Fitting a nanobody to RsfS

How can a binder cover a patch of aromatic rings and leucines that also carries acidic side chains? Burying nonpolar surface pays only when shapes match, and burying a charge without a partner is costly. This is the problem posed by our site on the ribosomal silencing factor RsfS from Chloroflexota. Every structure and every effect on binding here comes from computation, not experiment.

The target: MRLDTLELAHLLIETILDKKGSNITLLDIREQALFADYFLICEGENERQLLAMAESIRQDAKEKANLVGGPIEGDPSYGWVLIDFGDLIVHLFSPEKRRYYNLEELWGEAHTVLSMQ

The starting nanobody: QVQLVESGGGLVQPGGSLRLSCVDSRSIPGIILGNWYRQAPGKERELVAALLLGVLTAYADSVKGRFTISRDNAKNTVYLQMRDLKPEDTAVYYCNLKESSRSSDSPWGQGTQVTVSS

Predicted starting complex, target first:
């Protein structure tokens, strides 16, 4: 059965937590940006963890939601990667890059659906 | 050195092409989000193209397939390539760049006029 976008986001949050990701924020950006309906944003501690999380997210979406996401984009050694699922975009940051780019502040009027440390 | 300068506008016939340029002299590595907006007479300013971190692009439905946003890191420039222009694309085009969360939004520049008429 195909999941809606919020159900997909909640599924992928579980994947992130299983891989010890942290600082998870789900933003509703439908009224502020053209990129997608939602951004799911989280942190990994280092380059290796960022890539491992991204690969697990793509695999779980495929296996558990029958949804093939786009390729992993960005550069884990730079501290930022993303996966584009169309209506949902998942952003993975190192802690320094998370704080530096602070995507939540770019769309300050966006609704935070969920935030967890 | 402060600002964004838009250029590349002009008068073109329907079906024509223009490439707009937005020069950012502040810092290339610090730019997170590049945007192109347009404002037609009597209308509100609307976002038509966006580029996040040099990788993710998005477009308003009205320009998809005709407009391309890109960035040349070597020249500190964000472009909007417009093809198959239509009269409804007539507007003043503005770029807007956002740096890290600690930066204030860039002030709007003067914009560059695009006029599409036969």
């Amino acid at each position: 059965m195909r999941l809606d976008t919020l159900e997909l986001a909640h599924l992928l949050i579980e994947t992130i937590l299983d891989k010890k990701g942290s600082n998870i924020t789900l933003l509703d950006i439908r009224e502020q940006a053209l990129f997608a309906d939602y951004f799911l944003i989280c942190e990994g501690e280092n380059e290796r963890q960022l890539l491992a999380m991204a690969e697990s997210i793509r695999q779980d979406a495929k296996e558990k939601a029958n949804l093939v996401g786009g390729p992993i984009e960005g550069d884990p050694s730079y501290g930022w990667v993303l996966i584009d699922f169309g209506d949902l975009i998942v952003h993975l940051f190192s802690p320094e890059k998370r704080r530096y780019y602070n995507l939540e502040e770019l769309w300050g009027e966006a609704h935070t659906v969920l935030s967890m440390q | 050195q402060v600002q964004l300068v838009e250029s590349g506008g002009g008068l073109v016939q329907p079906g024509g092409s223009l490439r707009l340029s937005c020069v950012d002299s502040r810092s290339i590595p610090g730019i997170i989000l590049g945007n192109w907006y347009r404002q037609a007479p009597g209308k509100e300013r609307e976002l038509v193209a966006a580029l996040l971190l040099g990788v993710l692009t998005a477009y308003a439905d009205s320009v998809k397939g005709r407009f391309t946003i890109s960035r040349d890191n070597a020249k500190n420039t964000v472009y909007l390539q417009m093809r198959d222009l239509k009269p409804e694309d007539t507007a003043v085009y503005y770029c807007n760049l956002k740096e890290s969360s600690r930066s204030s939004d860039s002030p709007w520049g003067q914009g560059t006029q695009v006029t599409v008429s036969s």

Numbering runs sequentially along each chain, not by an antibody scheme. Swaps are always in the binder, and each design is made from, and compared with, the best so far: the incumbent.

1. Problem: Is this binder improved by p.Gly30Ile, p.Ile32Phe, p.Ser100Leu and p.Ser101Tyr? Solution: It appears not; predicted binding worsens greatly. In the incumbent, CDR1's Ile32 rests on target Tyr101 and Leu106, while Gly30 and CDR3's Ser100 and Ser101 meet target Tyr100, Ser101 through a backbone hydrogen bond. The variant has no reliable pose. Enlarging them all may crowd this helical edge.

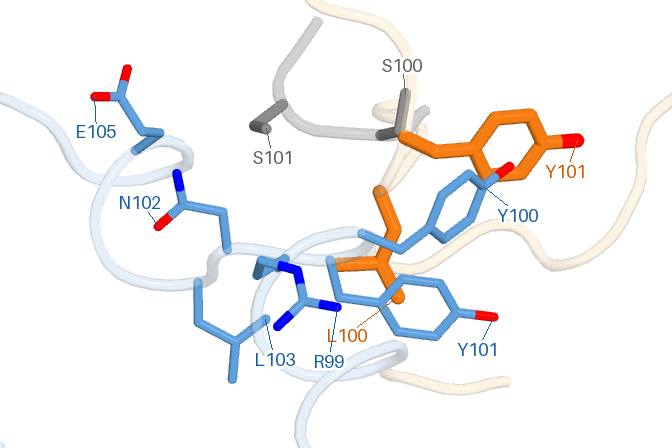
Binder p.Ser101Tyr and p.Ser100Leu, overlaid on the earlier pose near target Tyr100 and Glu105, with old side chains gray, new ones orange and target residues blue. Only one of the repeated predictions is pictured each time, with dashes for its possible hydrogen bonds; only those that persist from model to model count as bonds in the text.

2. Problem: Would dropping the design with p.Ile32Val and p.Tyr59Ile mean missing a better binder? Solution: No; predicted binding declines. CDR2's Tyr59 only grazes target Leu34, whereas Ile32 lies against target Tyr101 and Leu106. Valine's shorter reach is a plausible cause, but the variant's placement is uncertain and neither swap is isolated.

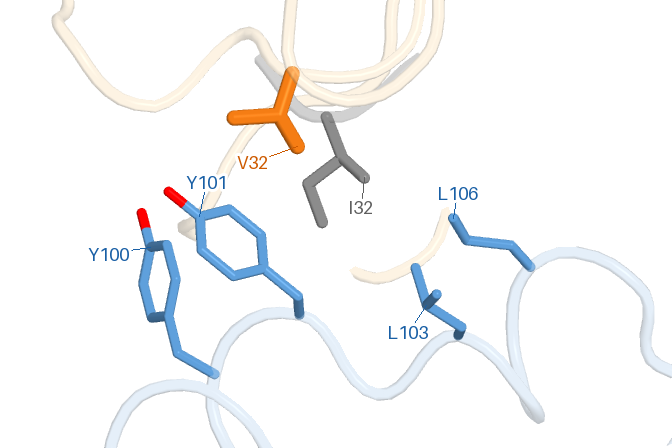
Binder p.Ile32Val, overlaid on the earlier pose near target Tyr101 and Leu106.

3. Problem: Tighter or looser binding after p.Leu53Ala, p.Ala58Gly, p.Tyr59Val and p.Ser100Pro? Solution: Tighter, by prediction, and this becomes the incumbent. Ala53 keeps target Trp80 but gives up target Tyr101. Gly58 eases off target Leu34 and Phe35, Val59 still brushes Leu34, and Pro100 keeps target Tyr100. Meanwhile, binder Leu52 gains target Trp80 and Leu103, and binder Val55 gains target Leu82. Smaller side chains may let CDR2 settle closer, though the swaps share the credit.

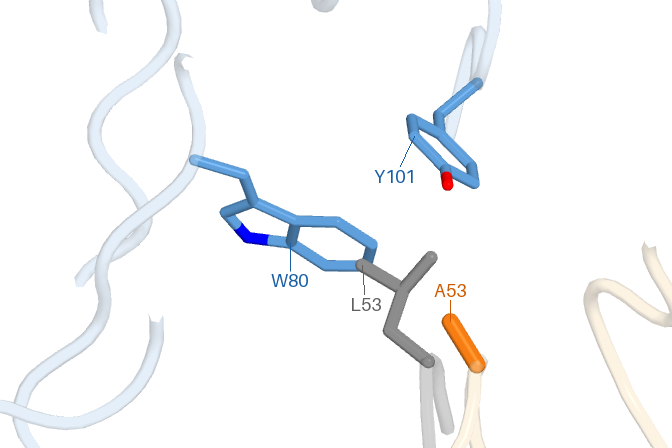
Binder p.Leu53Ala beside target Trp80 and Tyr101.

4. Problem: Do p.Ile32Met and p.Leu56Met compromise recognition of the target? Solution: Yes, severely in the model. CDR2's Leu56 sits among target Phe35, Phe39, Leu82 and Ile89, and binder Ile32 bridges target Tyr101 and Leu106. No convincing pose survives. Methionine is also nonpolar, but its flexible, unbranched chain may fill these spaces poorly.

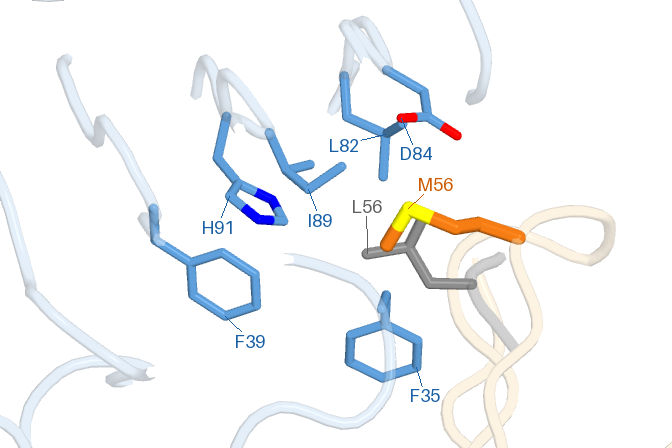
Binder p.Leu56Met among target Phe35, Phe39, Leu82 and Ile89.

5. Problem: Does the variant with p.Ser101Gly, p.Ser103Gly and p.Ser106Gly bind more tightly than the incumbent? Solution: No, it is predicted to bind far less tightly. None of these CDR3 serines has a lasting contact, and of the glycines only Gly101 skims target Tyr100. Yet binder Ile32, Leu52 and Val55 lose target Leu106, Leu103 and Trp80, respectively. An altered loop may shift the whole binder.

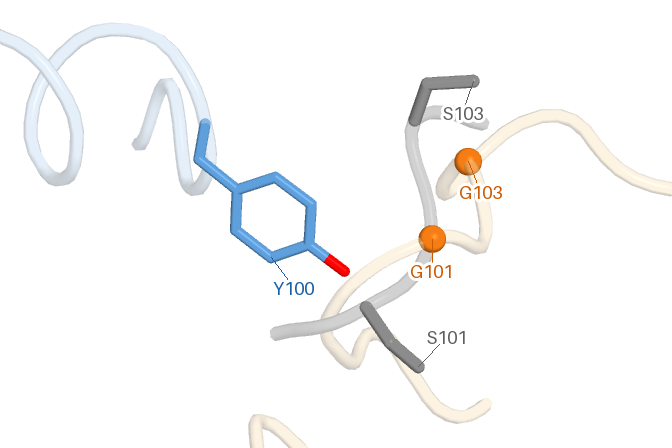
Binder p.Ser101Gly and p.Ser103Gly near target Tyr100, with the old binder overlaid on the new pose.

6. Problem: What do p.Leu52Phe, p.Ser101Gly and p.Ser103Gly do to recognition? Solution: Predicted recognition improves, giving a new incumbent. Binder Leu52 contacts target Phe35, Phe39, Trp80 and Leu103; Phe52 keeps these and adds His91, Leu106 and Trp107. Binder Ile32 gains target Trp80, while Val55 loosens its hold. Gly101 touches the target only lightly and Gly103 has no lasting contact. A broad ring suits an aromatic hollow, and both glycines also appear in design 5, so Phe52 is the likely contributor, although it is never tested alone.

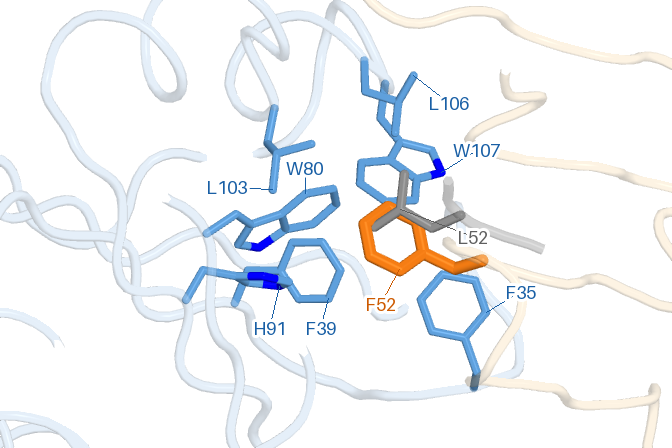
Binder p.Leu52Phe among target Phe35, Phe39, Trp80, His91 and Trp107.

7. Problem: Is the binder improved by p.Leu33Val, p.Phe52Leu, p.Thr57Trp and p.Val59Tyr? Solution: It appears not; modelled binding falls sharply. Position 52 retains only target Phe35. CDR1's Leu33 lies against target Phe35, Leu106 and Trp107, but Val33 merely grazes the last two. Trp57 and Tyr59 stay peripheral, so bulk at the rim seems no substitute for filling the centre.

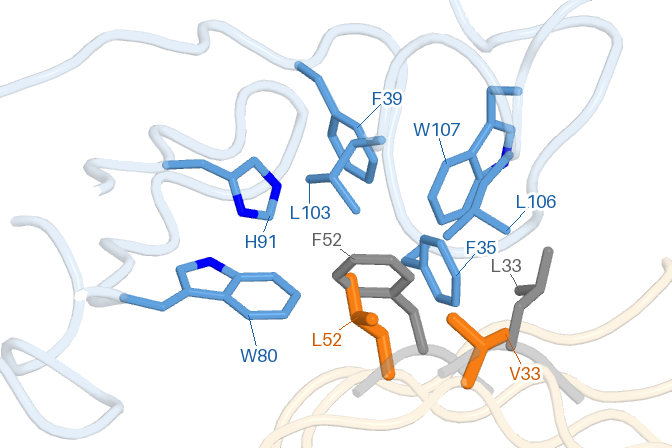
Binder p.Phe52Leu and p.Leu33Val near target Phe35, Leu106 and Trp107.

8. Problem: If we set aside the design with p.Ile32Phe, p.Leu33Glu, p.Thr57Lys and p.Gly101Leu, do we miss a better binder? Solution: No; expected binding is much weaker. Thr57 and Gly101 have only glancing contacts, but Ile32 and Leu33 cover nonpolar surface, including target Trp80 and Trp107. No dependable pose emerges. Burying Glu33's charge there could be costly, and Phe32 may not fit.

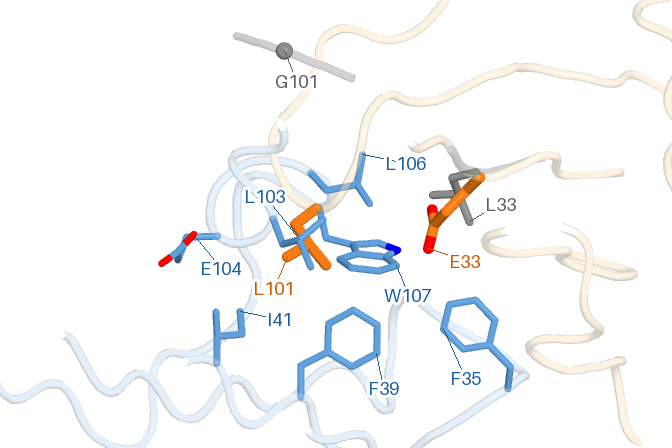
Binder p.Gly101Leu and p.Leu33Glu, overlaid on the earlier pose near target Phe35, Leu106 and Trp107.

9. Problem: Tighter or looser after p.Ile31Ser and p.Ser104Gly? Solution: Much looser, the model predicts. Neither position holds the target steadily, before or after. However, binder Ile32, Leu33 and Phe52 lose target Tyr101, Phe35 and His91, respectively. The swapped residues may help shape CDR1 and CDR3.

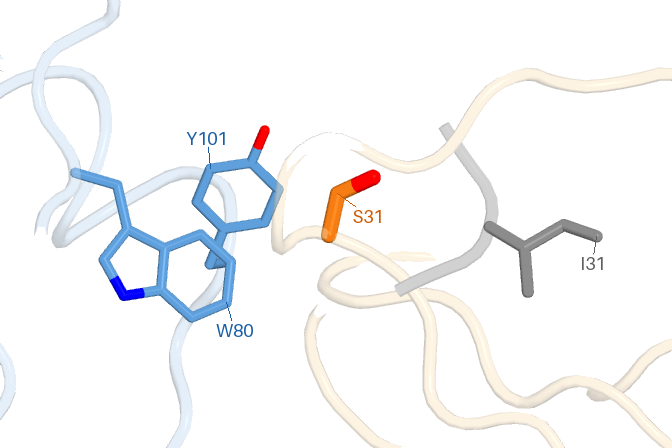
Binder p.Ile31Ser near target Trp80 and Tyr101, with the old binder overlaid on the new pose.

10. Problem: Is recognition compromised by p.Leu33Ile, p.Phe52Thr, p.Val55Met and p.Leu56Asn? Solution: Yes, heavily, by prediction. In the incumbent, Phe52 fills the hollow, Leu33 lies beside it, Val55 skims target Leu82, and Leu56 meets target Phe35, Asp84 and Ile89. The variant cannot be placed with confidence. Small, polar threonine and asparagine probably repay little of the cost of leaving water.

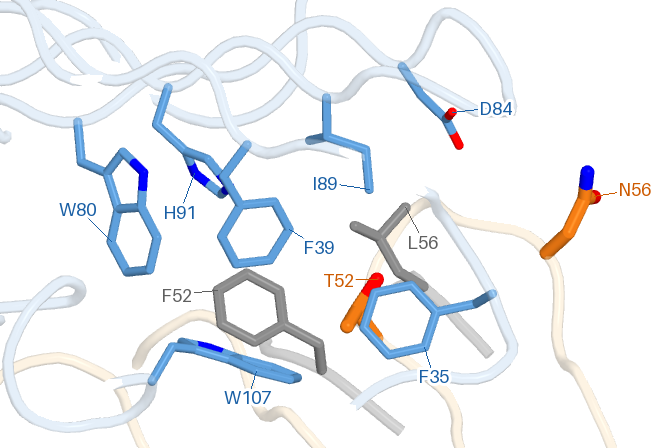
Binder p.Phe52Thr and p.Leu56Asn near target Phe35, Trp80 and Ile89.

11. Problem: Does the variant with p.Ala50Leu, p.Phe52Leu, p.Leu56Lys and p.Lys98Arg bind more tightly than the incumbent? Solution: No, its computed binding is far weaker, with no trustworthy pose. CDR2's Ala50 sits against target Leu34 and Phe35, perhaps with little room to grow, and CDR3's Lys98 hydrogen-bonds to the backbone of target Leu106. Altering these while removing the ring at 52 and charging position 56 leaves several suspects.

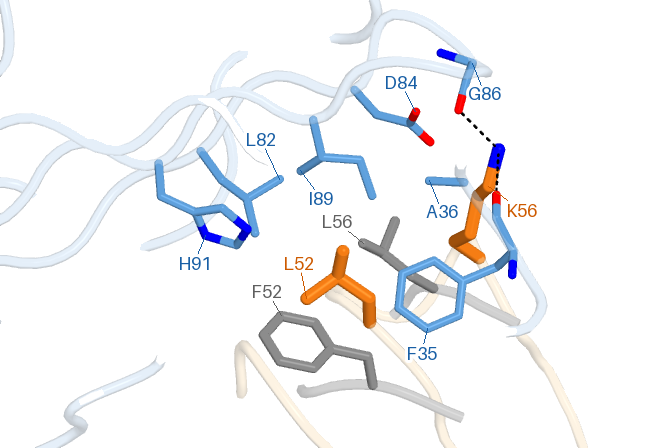
Binder p.Phe52Leu and p.Leu56Lys near target Phe35, Asp84 and Ile89.

12. Problem: How do p.Leu33Ile, p.Phe52Glu, p.Gly58Glu and p.Pro100Asp affect recognition? Solution: Predicted recognition suffers badly, and the pose is unresolved. Acids replace the ring in the hollow, the glycine beside target Leu34 and Phe35, and the proline against target Tyr100 and Tyr101. These largely nonpolar surroundings probably offer a carboxylate little compensation for lost water.

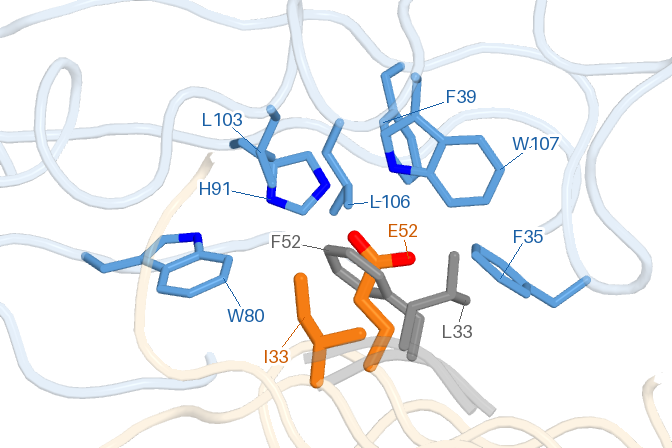
Binder p.Phe52Glu and p.Leu33Ile near target Phe35, Phe39 and Trp107.

13. Problem: Do p.Pro29Ala and p.Gly34Asp improve the binder? Solution: It appears so; predicted binding strengthens, and this becomes the incumbent. Neither CDR1 position has a persistent contact, before or after. Binder Leu33, Ala50 and Phe52 even lose target Phe35, Leu34 and Leu106, respectively. The contacts do not explain this gain.

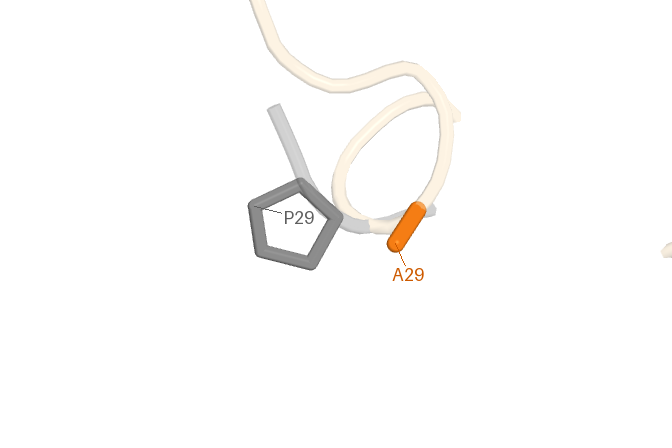
Binder p.Pro29Ala, with no target residue close enough to draw.

14. Problem: Would leaving out the design with p.Ile32Val, p.Val59Leu and p.Arg102Ala cost us a better binder? Solution: No; modelled binding drops steeply. Ile32 rests on target Trp80 and Tyr101, Val59 grazes target Leu34, and CDR3's Arg102 lies against target Glu105. No credible pose remains. Shortening positions 32 and 102 may remove useful packing and a positive charge beside an acid.

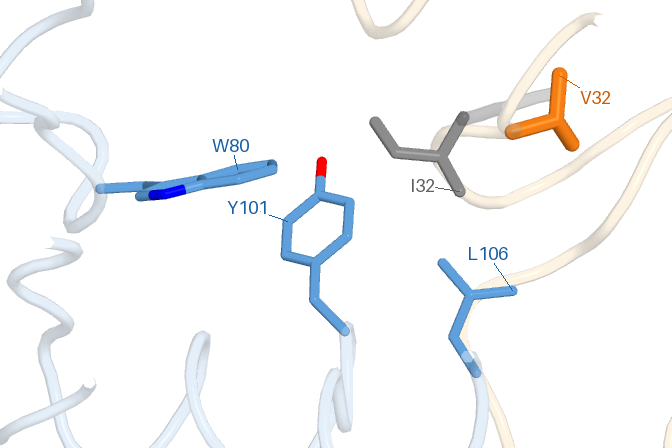
Binder p.Ile32Val, overlaid on the earlier pose near target Trp80 and Tyr101.

15. Problem: Tighter or looser after p.Ile32Phe, p.Leu33Val and p.Leu56Arg? Solution: Far looser, by prediction. Arg56 forms a salt bridge with target Asp84 and hydrogen-bonds to the backbone of target Phe35 and Gly86, but gives up target Ile89. Val33 adds target Phe35. Phe32 loses steady contact, binder Ile31 takes over target Trp80 and Tyr101, and binder Phe52 loses target Trp80 and Leu103. The new polar bonds apparently cannot offset a disturbed core.

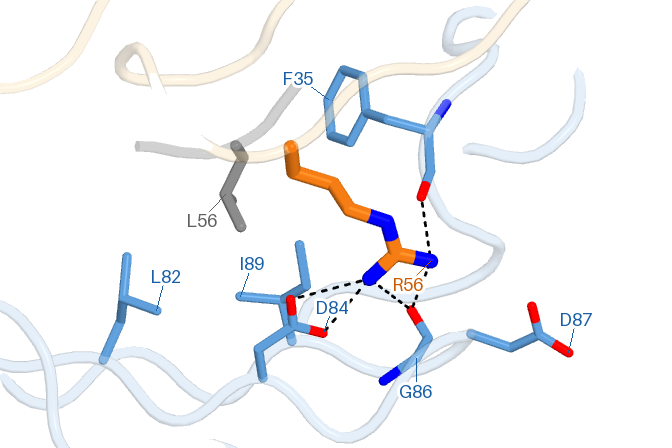
Binder p.Leu56Arg near target Phe35, Asp84 and Gly86.

16. Problem: Do p.Leu33Gly, p.Phe52Leu, p.Gly58Ile and p.Lys98Arg compromise recognition? Solution: Yes, greatly in the model, which settles on no firm pose. Binder Leu33 and Phe52 both contact target Trp107, and Lys98 rests on target Leu106. Shrinking the first two may leave a gap, while Ile58 may crowd target Leu34 and Phe35.

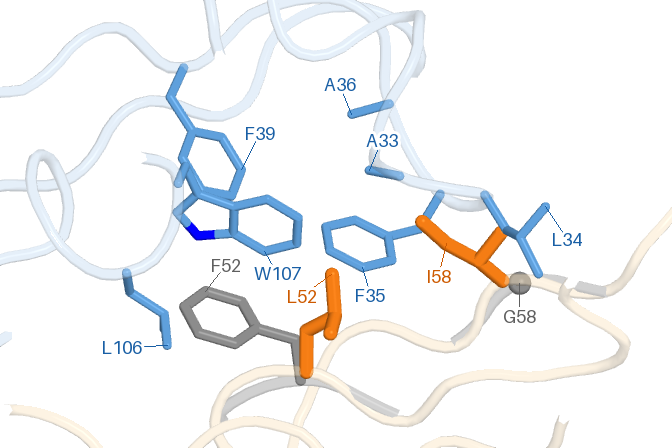
Binder p.Phe52Leu and p.Gly58Ile, overlaid on the earlier pose near target Leu34, Phe35 and Trp107.

The best overall is design 13, which also carries the swaps of designs 3 and 6. It is predicted to bind far better than the start, with moderate confidence in the modelled interface.

Its sequence: QVQLVESGGGLVQPGGSLRLSCVDSRSIAGIILDNWYRQAPGKERELVAALFAGVLTGVADSVKGRFTISRDNAKNTVYLQMRDLKPEDTAVYYCNLKEPGRGSDSPWGQGTQVTVSS

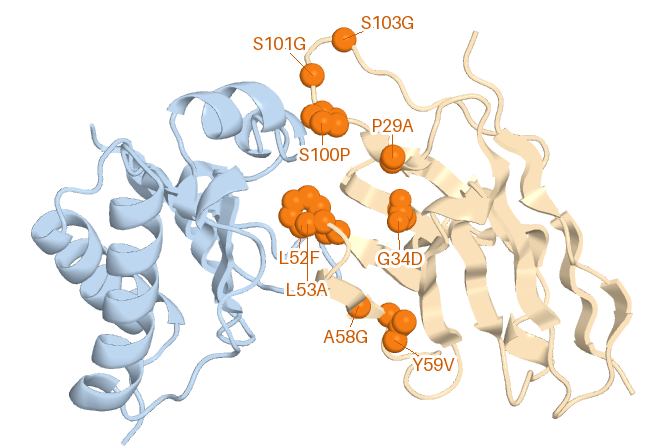
The final complex, with the target pale blue, the binder pale orange and side chains that differ from the start as orange spheres.

What, then, does this target want? The predictions favor a nonpolar core built around an aromatic ring at binder position 52, set among target Phe35, Phe39, Trp80, Leu103 and Trp107. Around it they favor branched aliphatic side chains: Ile32 on target Trp80 and Tyr101, Leu33 on Trp107, Leu47 on Leu34, and Leu56 on Phe35 and Ile89. Small residues appear to suit binder positions 50, 53 and 58. At the edge, binder Pro100 meets target Tyr100 and Tyr101, Lys98 meets Leu106, and Arg102 meets Glu105.

With the caution that swaps always come in groups, the predictions argue against replacing Ile32, shrinking Phe52, or putting polar or charged groups at binder positions 33, 52 and 56, even for a salt bridge. Nor do they favor treating loop residues without contacts as free to change.